# Mutating a minibinder against a DUF2507 protein

The target is a DUF2507 domain-containing protein from Bacillaceae.

Target sequence: MVRVALNYAIMIEQVKQKGYKESEIINALKTQDMEFFEECGNGLPNWETLHSYYVKNEEAVRSLIAGDYEITFLTKGTLKRLLHIKYGLTEGKDFEDKGEVLVNLTLKKSKFSSLSSVLAKNWSIIIVKEDSVHVTFNIELAIKSGKR

Starting minibinder: SNMTQEELFERLAKRIDEIEDPKERLQASFLLEALYHVHGTKVTAEELRELIKEKGNDALLAIHDEIMAE

Here is the predicted structure of the unmutated complex.
């Protein structure tokens, strides 16, 4: 398992969502095939960033492609981006932002386990209810704002 | 009152989320996250400020300065 910033995870996720396998992604990285990546989505900030990371961190990129990673830190805006891009959850439709907490998220258990494994530890998951198929949960800051 | 480095990153993140322009907001978010990725909470507030300045993100630099002035 590897700890990474969100941008690397999202860049890889965009490519995976086009249906490409690990060998295809690695080959495109090795050959610096920027057109391949540009057709899959947006670099963050650019696709050269992913290539530069790959050159120094080959096993980390293989872990990213395999889904074996943890995000190091998320702002609320990038958390919502993770939820949308990887898990298909849209603010206003699938959850509500209450300031320091996102409420009423629901995922199938396998997707919930995936989110639980990758979610940056500056956020905490609070399970609201769970049945045999789905988990309904909130996501809140792990360090709550306290008043003096 | 003393602020931990973890609290500094959280306060920066909250202020970034208030940036009105979506492109500027995302760029500041990704920079803060990249700095956390490389340095974690081992960087001092002064060192973090210099890193932000080096990267040329004026919005995040202004946010950092406002937080430190509080």
């Amino acid at each position: 398992m590897v700890r990474v910033a969100l941008n690397y995870a999202i860049m890889i996720e965009q490519v995976k969502q086009k249906g490409y396998k690990e060998s295809e992604i690695i080959n495109a990285l090795k050959t610096q095939d920027m057109e391949f990546f540009e057709e899959c989505g947006n670099g963050l900030p650019n696709w050269e960033t992913l290539h530069s990371y790959y050159v120094k961190n080959e096993e980390a990129v293989r872990s990213l492609i395999a889904g074996d990673y943890e995000i190091t830190f998320l702002t609320k805006g990038t958390l919502k981006r993770l939820l949308h891009i990887k898990y298909g959850l849209t603010e206003g439709k699938d959850f509500e932002d209450k300031g320091e907490v996102l409420v009423n998220l629901t995922l199938k258990k396998s997707k919930f386990s995936s989110l639980s494994s990758v979610l940056a530890k500056n956020w905490s998951i609070i399970i609201v209810k769970e049945d045999s198929v789905h988990v309904t949960f909130n996501i809140e800051l792990a360090i709550k704002s306290g008043k003096r | 009152s003393n602020m931990t480095q973890e609290e500094l990153f959280e306060r920066l993140a909250k202020r970034i989320d208030e940036i009105e322009d979506p492109k500027e907001r995302l760029q500041a978010s990704f920079l803060l996250e990249a700095l956390y990725h490389v340095h974690g909470t081992k960087v001092t507030a002064e060192e973090l400020r210099e890193l932000i300045k080096e990267k040329g993100n004026d919005a995040l630099l202004a946010i950092h300065d406002e937080i430190m002035a509080e």

Every structure and binding change here comes from a model's prediction of each variant's interface, and none has been measured.

## L26F + F30E + E33V

With L26F + F30E + E33V, predicted affinity decreases sharply. All three sit on the binder's second helix. In the starting design, L26 rests against target R81, and F30 lies on target L6, N7 and L44. Binder E33 meets target F73 and hydrogen bonds to T78 and the backbone of T75.

The model cannot place this candidate reliably. Valine cannot make those hydrogen bonds, and glutamate at 30 would bring a charge to a largely greasy patch, so either could be costly. The starting design remains the parent, the best design so far and the base for further mutations.

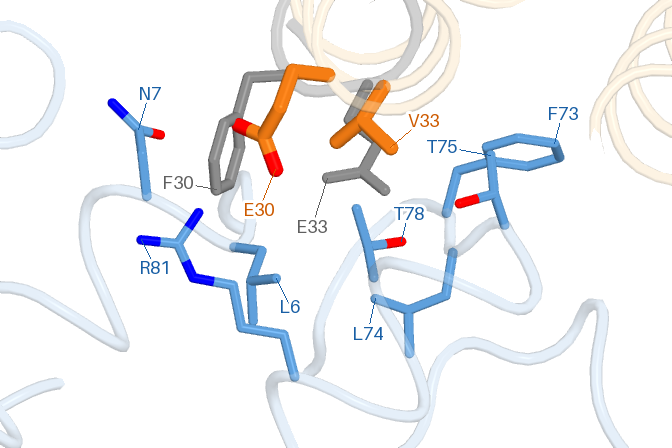
Binder E33V and F30E near target L6, N7, F73, T75 and T78, with old side chains in gray, new ones in orange and target residues in blue. Each close-up shows one of several predicted models, with close polar atoms joined by dashes; only those that persist from model to model count as bonds in the text.

## L32I + E33D

L32I + E33D is predicted to bind far more weakly than the parent. Binder L32 only grazes target F73, so suspicion falls on position 33. Aspartate keeps the charge but is one carbon shorter, and may not reach target T75 and T78. No dependable complex emerges to check that idea.

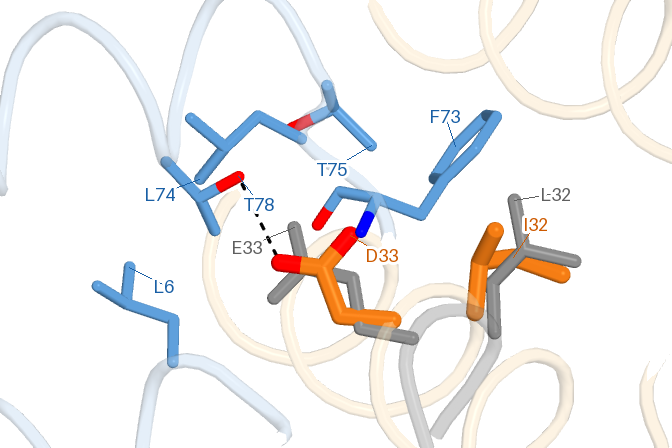
Binder E33D and L32I beside target F73, T75 and T78.

## E10Q + V38E

The E10Q + V38E candidate is more likely to bind, by the model, and becomes the parent. On the first helix, binder E10 lies against target F73 and hydrogen bonds to N122, whereas the neutral Q10 only brushes those residues and L141. Position 38, on the second helix, makes no lasting target contact before or after.

Binder F30 does gain a contact with target T78, but the contacts do not clearly explain the improvement.

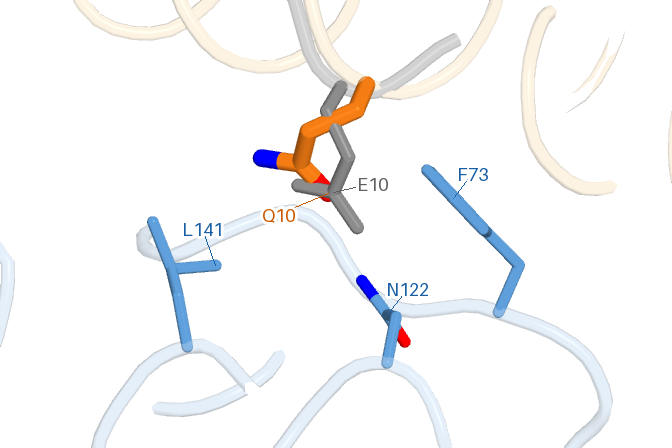
Binder E10Q with target F73, N122 and L141.

## D17A + S29A + E33F

D17A + S29A + E33F is computed to be strongly unfavorable. In the parent, binder D17 hydrogen bonds to the backbone of target K76 and G77 at the start of a helix, where exposed amides generally welcome a carboxylate. Binder S29 bonds to target T75, and E33 to T75 and T78. The mutations remove all these polar groups together, which may be why the model finds no convincing way to dock the candidate.

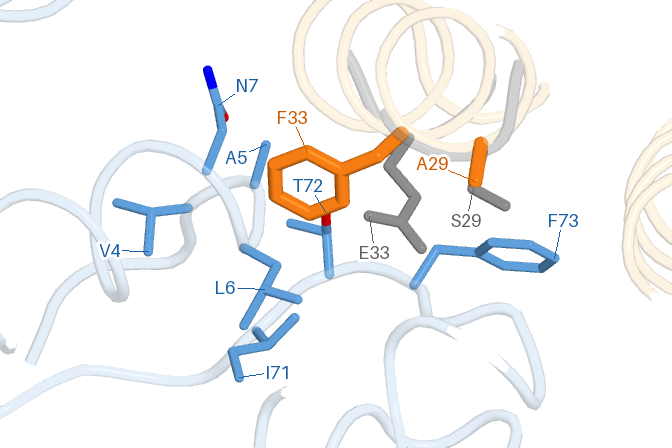
Binder E33F and S29A, overlaid on the parent's pose, with target V4, A5, L6, T72 and F73.

## A13K + H37F

A13K + H37F makes binding much less likely, by the model. Binder A13 tucks its methyl group against target F73 and T75, where lysine probably lacks room. Binder H37 lies along target V4 and A5 and hydrogen bonds to the backbone of R3, a bond phenylalanine cannot make. The candidate's placement is uncertain, and either change could be responsible.

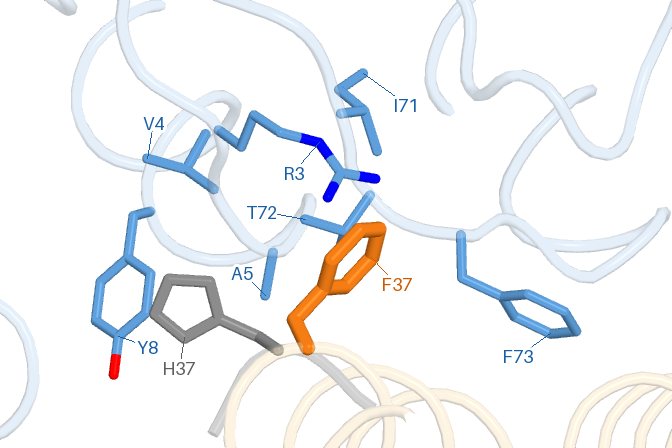
Binder H37F, overlaid on the parent's pose, near target R3, V4 and A5.

## E33Y + Y36V

Predicted affinity decreases steeply with E33Y + Y36V. The parent's Y36 spreads its ring over target T72 and F73, a surface that valine is probably too short to cover. Tyrosine at 33 can still hydrogen bond in principle, but its bulky ring is a poor geometric substitute for glutamate. The model settles on no reliable arrangement.

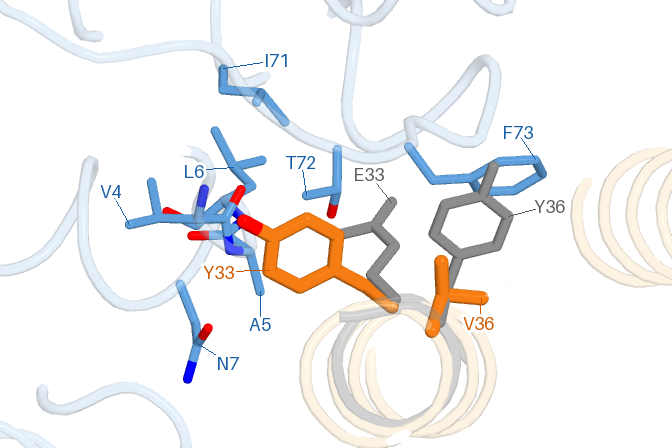
Binder E33Y and Y36V, superimposed on the parent's pose, with target L6, I71, T72 and F73.

## E33R + A34L

The E33R + A34L candidate is predicted to bind much more weakly. Arginine offers hydrogen bond donors where the backbone of target T75 appears to want an acceptor. Leucine adds bulk at binder position 34, where alanine just skims target A5. Both are plausible liabilities, though the predicted complex is too uncertain to show new contacts.

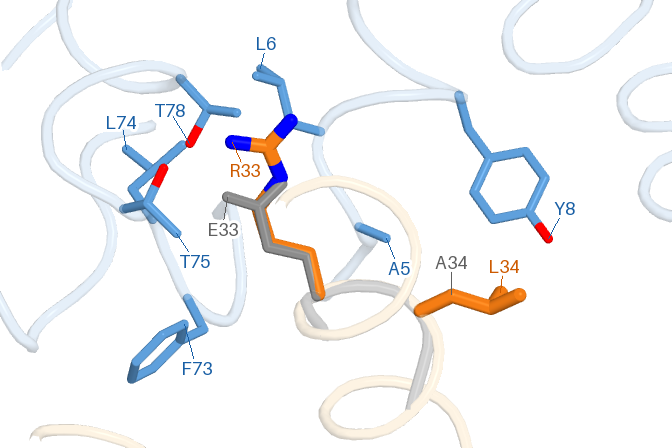
Binder E33R and A34L, laid onto the parent's pose, near target A5, F73, T75 and T78.

## F9Y + S29A + F30Y

With F9Y + S29A + F30Y, predicted affinity increases, and all three mutations carry forward. Binder Y9 lies against target F73 just as phenylalanine does. A29 gives up serine's hydrogen bond to target T75 but stays in contact with it.

Binder Y30 keeps its ring on target N7 and L44, loses contact with L6 and T78, and gains a hydrogen bond to R81. Tyrosine seems suited to a greasy patch with a polar rim, although no candidate isolates its contribution.

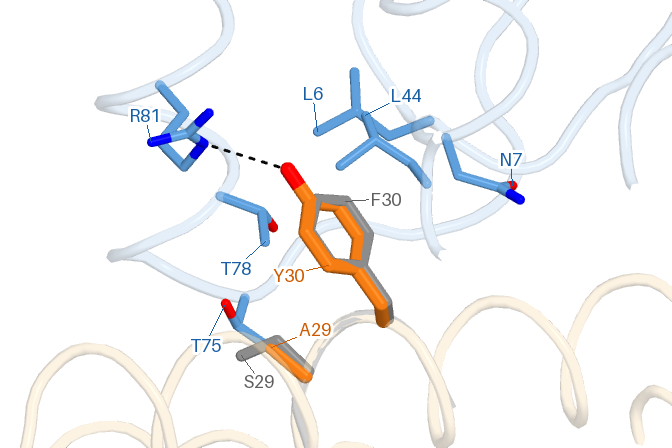
Binder F30Y and S29A among target N7, L44, T75 and R81.

## A13V + E33S + A34V

A13V + E33S + A34V is computed to be highly unfavorable against the new parent. Binder V13 still meets target F73 and T75, and V34 lightly touches target A5 and N7. S33 contacts target L6 and bonds to the backbone of F73, but glutamate's bonds to T75 and T78 are gone, as is the bond from binder Y30 to target R81.

Binder I16, Y30 and L32 pick up contacts with target T75, P45 and F73, respectively. The extra packing apparently cannot make up for the lost hydrogen bonds.

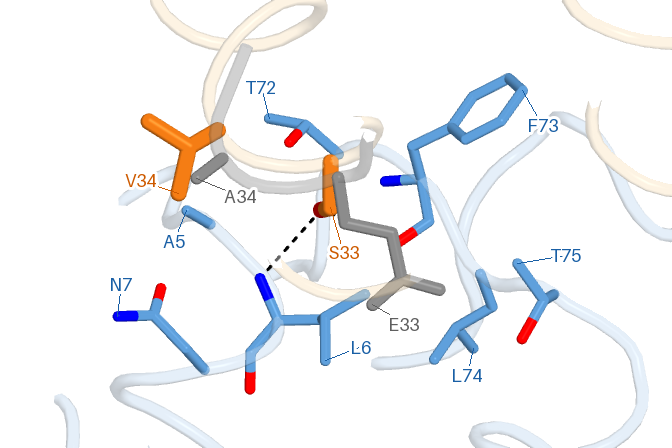
Binder E33S and A34V with target A5, L6, N7, F73 and T75.

## A13G + D17Y + A29S

By the model, A13G + D17Y + A29S is far less likely to bind. Glycine at 13 loses target F73 and scarcely reaches T75. Binder Y17 stays against target K76 but trades the backbone bonds to K76 and G77 for one to K80. S29 regains its bond to target T75, and binder L32 settles against F73. These gains seem too small to offset the lost methyl group and backbone bonds, and glycine may also loosen the first helix.

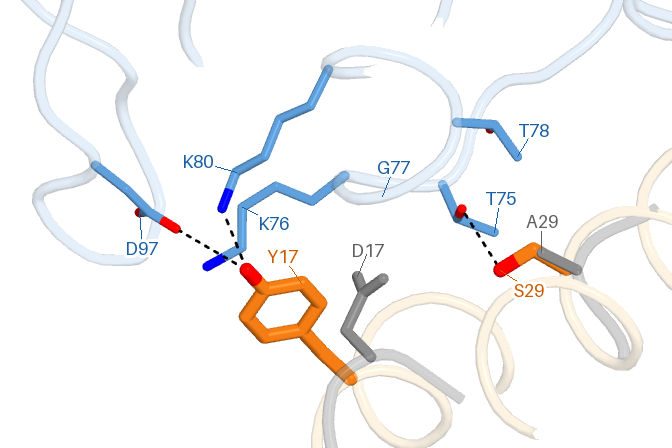
Binder D17Y and A29S beside target T75, K76, G77 and K80.

## Y9F + A29L + E33A

Y9F + A29L + E33A brings a large decrease in predicted affinity. Y9F simply restores the original ring next to target F73, so the other mutations are likelier causes. Alanine at 33 cannot bond to target T75 or T78, and leucine at 29 may crowd T75. The model gives no trustworthy structure to separate these effects.

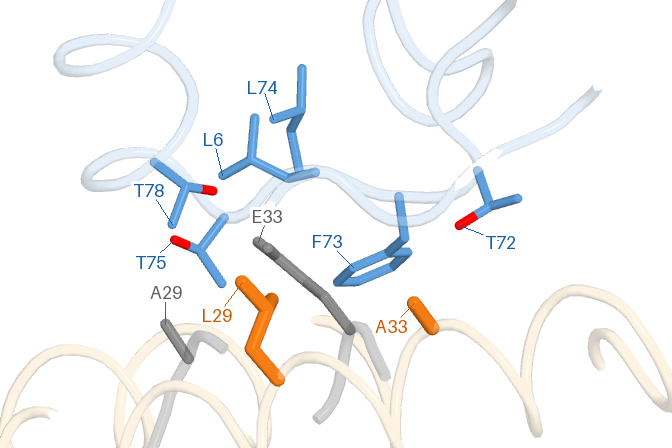
Binder E33A and A29L near target F73, T75 and T78.

## A13G + A29S + A34Y

The A13G + A29S + A34Y candidate is predicted to bind far more weakly. Again binder S29 bonds to target T75, while G13 loses F73 and most of its contact with T75. The large Y34 only grazes target A5 and Y8. Both glycine candidates fare badly, which suggests that alanine's methyl group matters, though both also carry A29S.

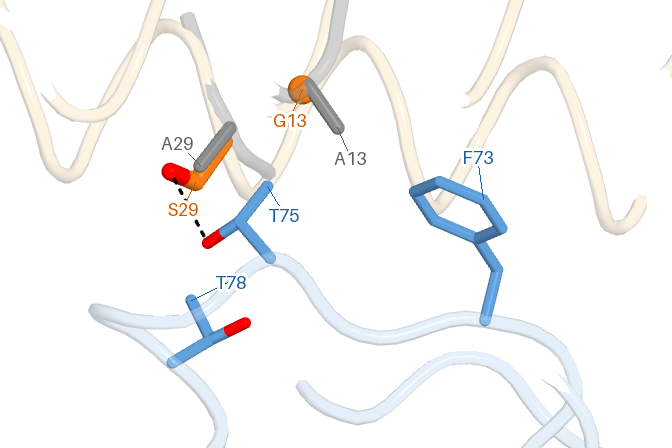
Binder A29S and A13G with target F73, T75 and T78.

## Y36T + H37I

Y36T + H37I is computed to be very unfavorable. It removes the binder's ring from target T72 and F73, along with the histidine that touches target V4 and bonds to the backbone of R3. Both replacements also branch close to the backbone, which helices tend to dislike. Where this candidate would sit is unresolved.

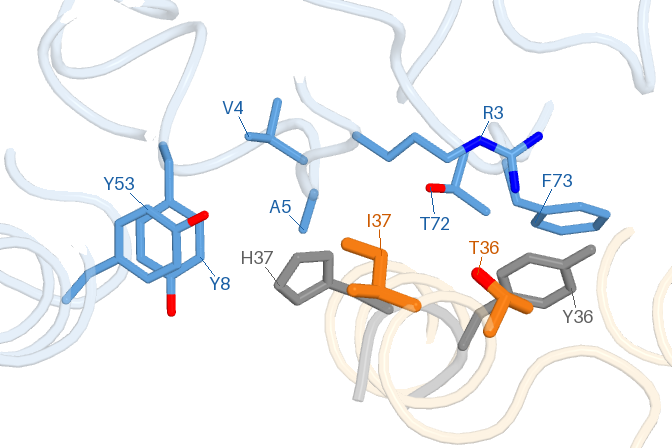
Binder H37I and Y36T near target R3, V4, T72 and F73.

## Q10F + A13S + E33H

Binding becomes much less likely with Q10F + A13S + E33H, by the model. In this parent, Q10 rests on target I143. Phenylalanine adds bulk there, and serine at 13 puts a polar group beside target F73. Histidine at 33 is usually neutral and probably cannot copy glutamate's bonds to target T75 and T78. Without a credible complex, these remain inferences.

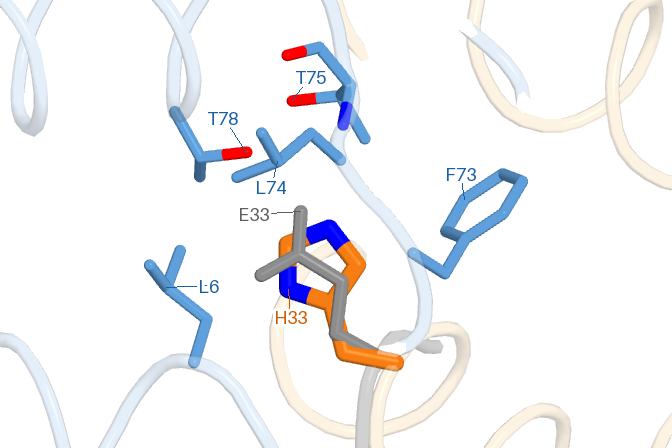
Binder E33H beside target F73, T75 and T78.

## L26V + Y30S + E33R

Predicted affinity decreases greatly for L26V + Y30S + E33R. The parent's L26 and Y30 both engage target R81, and Y30 also covers N7 and L44. Shrinking both likely leaves that patch bare, while arginine again reverses the charge facing target T75 and T78. The model cannot position the candidate with any certainty.

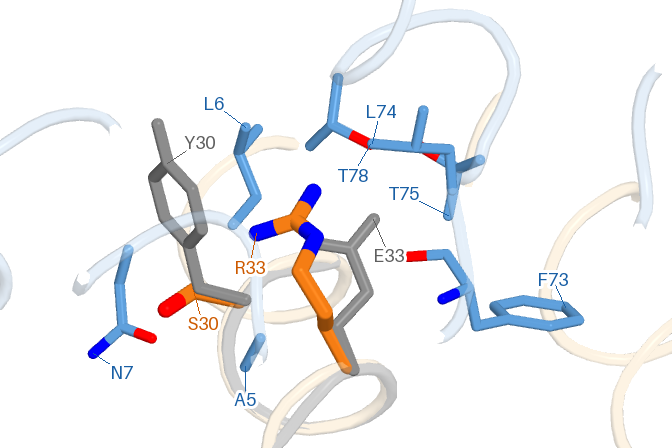
Binder E33R and Y30S, overlaid on the parent's pose, with target L6, N7, T75 and T78.

## Q10V + A13L + D17R

Q10V + A13L + D17R is predicted to bind much more weakly. These mutations run along the first helix, and no reliable binding mode survives them. Valine may lose the contact with target I143, leucine may overfill the space by target F73 and T75, and arginine cannot accept hydrogen bonds from the backbone of target K76 and G77.

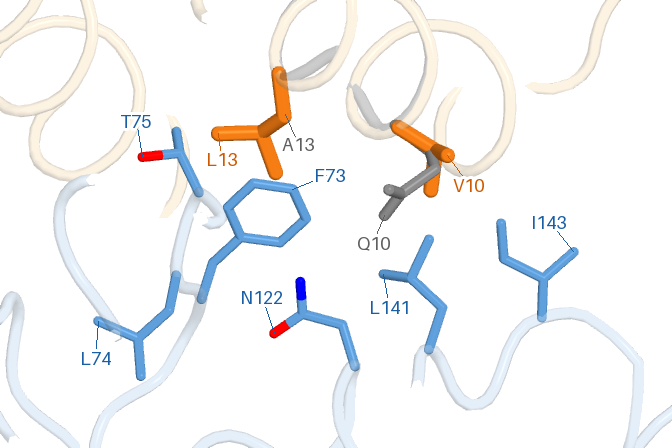
Binder A13L and Q10V, laid onto the parent's pose, near target F73, T75 and I143.

## Y36M + H37E

The Y36M + H37E pair is computed to be strongly unfavorable. Binder M36 keeps target F73 but loses T72. E37 contacts target V4, A5 and T72, and swaps the bond to the R3 backbone for one to Y53. Those new contacts look reasonable, so the size of the drop is hard to explain. The original rings may simply fit this surface better than flexible chains do.

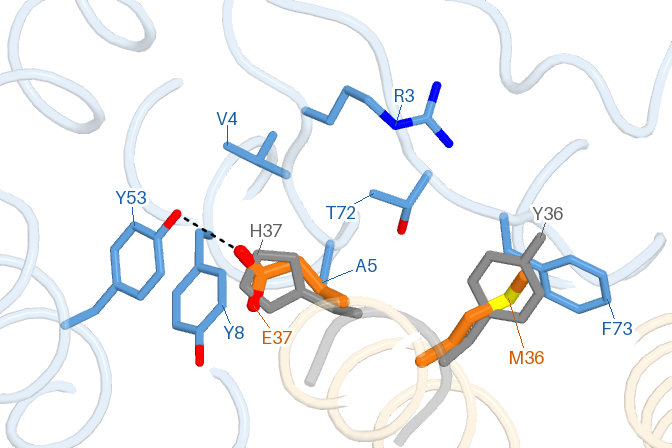
Binder H37E and Y36M among target R3, V4, Y53, T72 and F73.

## K14V + A29P + Y36L

K14V + A29P + Y36L is far less likely to bind, by the model. The parent's K14 has only a glancing contact with target E100, so there seems little to lose there. Proline at 29 could distort the second helix just where it meets target T75, and leucine at 36 removes the ring covering target T72 and F73. The candidate has no well-defined place on the target.

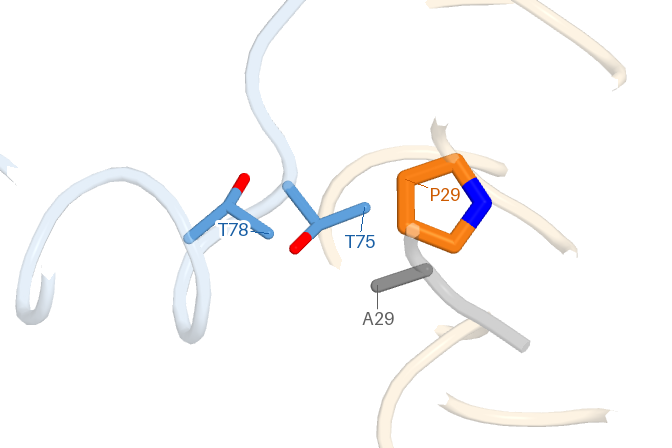
Binder A29P next to target T75 and T78.

## I16T + P22E + A34S

I16T + P22E + A34S is predicted to bind more tightly, and the mutations are kept. Binder positions 16 and 22, on the first and second helices, make no consistent target contact before or after, and S34 only brushes target A5. The contacts do not explain this gain, which might come from a subtle change in the binder's own shape.

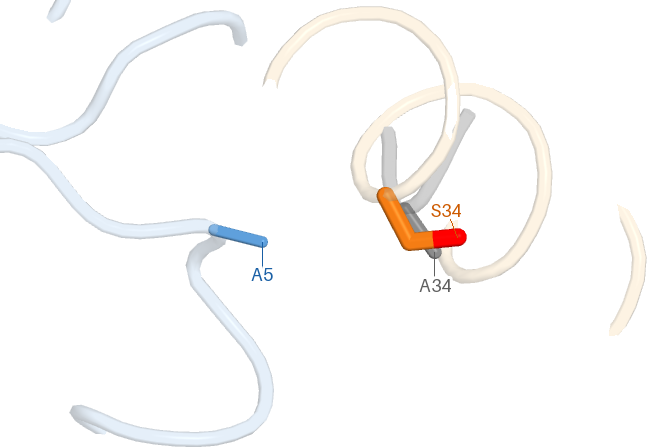
Binder A34S beside target A5.

## The resulting design

The best design overall carries F9Y + E10Q + I16T + P22E + S29A + F30Y + A34S + V38E, and is predicted to bind far more tightly than the starting minibinder.

Final sequence: SNMTQEELYQRLAKRTDEIEDEKERLQAAYLLESLYHEHGTKVTAEELRELIKEKGNDALLAIHDEIMAE

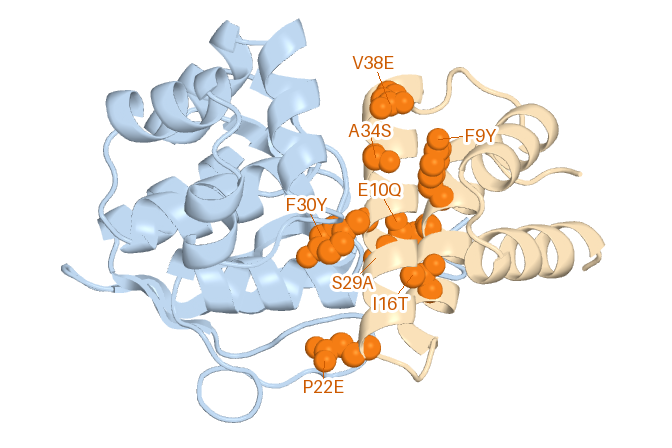
The whole final complex, with the target in pale blue, the binder in pale orange and side chains that differ from the start as orange spheres.

## What this target wants from a binder

The predictions favor two acidic anchors around the target's T75 to T78 segment. Binder E33 bonds to target T78 and the T75 backbone, and binder D17 to the backbone of K76 and G77. Every candidate that replaces either fares much worse, even with aspartate at 33, although other mutations always come along.

Near target F73 and T75, the predictions favor small side chains where the helices come close. Alanine is preferred at binder position 13, where candidates with glycine, serine or larger residues all lose ground. Position 29 accommodates alanine or serine, as does position 34 near target A5. Bulk at these sites, and proline at 29, appear only in unfavorable candidates.

Rings carry much of the remaining interface. The model favors binder Y9 and Y36 on target F73, H37 along target R3 to A5, and an aromatic residue at 30. In the final design, Y30 covers target L6, N7, L44 and T78 and bonds to R81, with binder L26 resting against that same arginine. The predictions argue against trading these rings or the acidic anchors for new contacts nearby: every computed gain preserves them and comes from conservative mutations or changes outside the main contacts.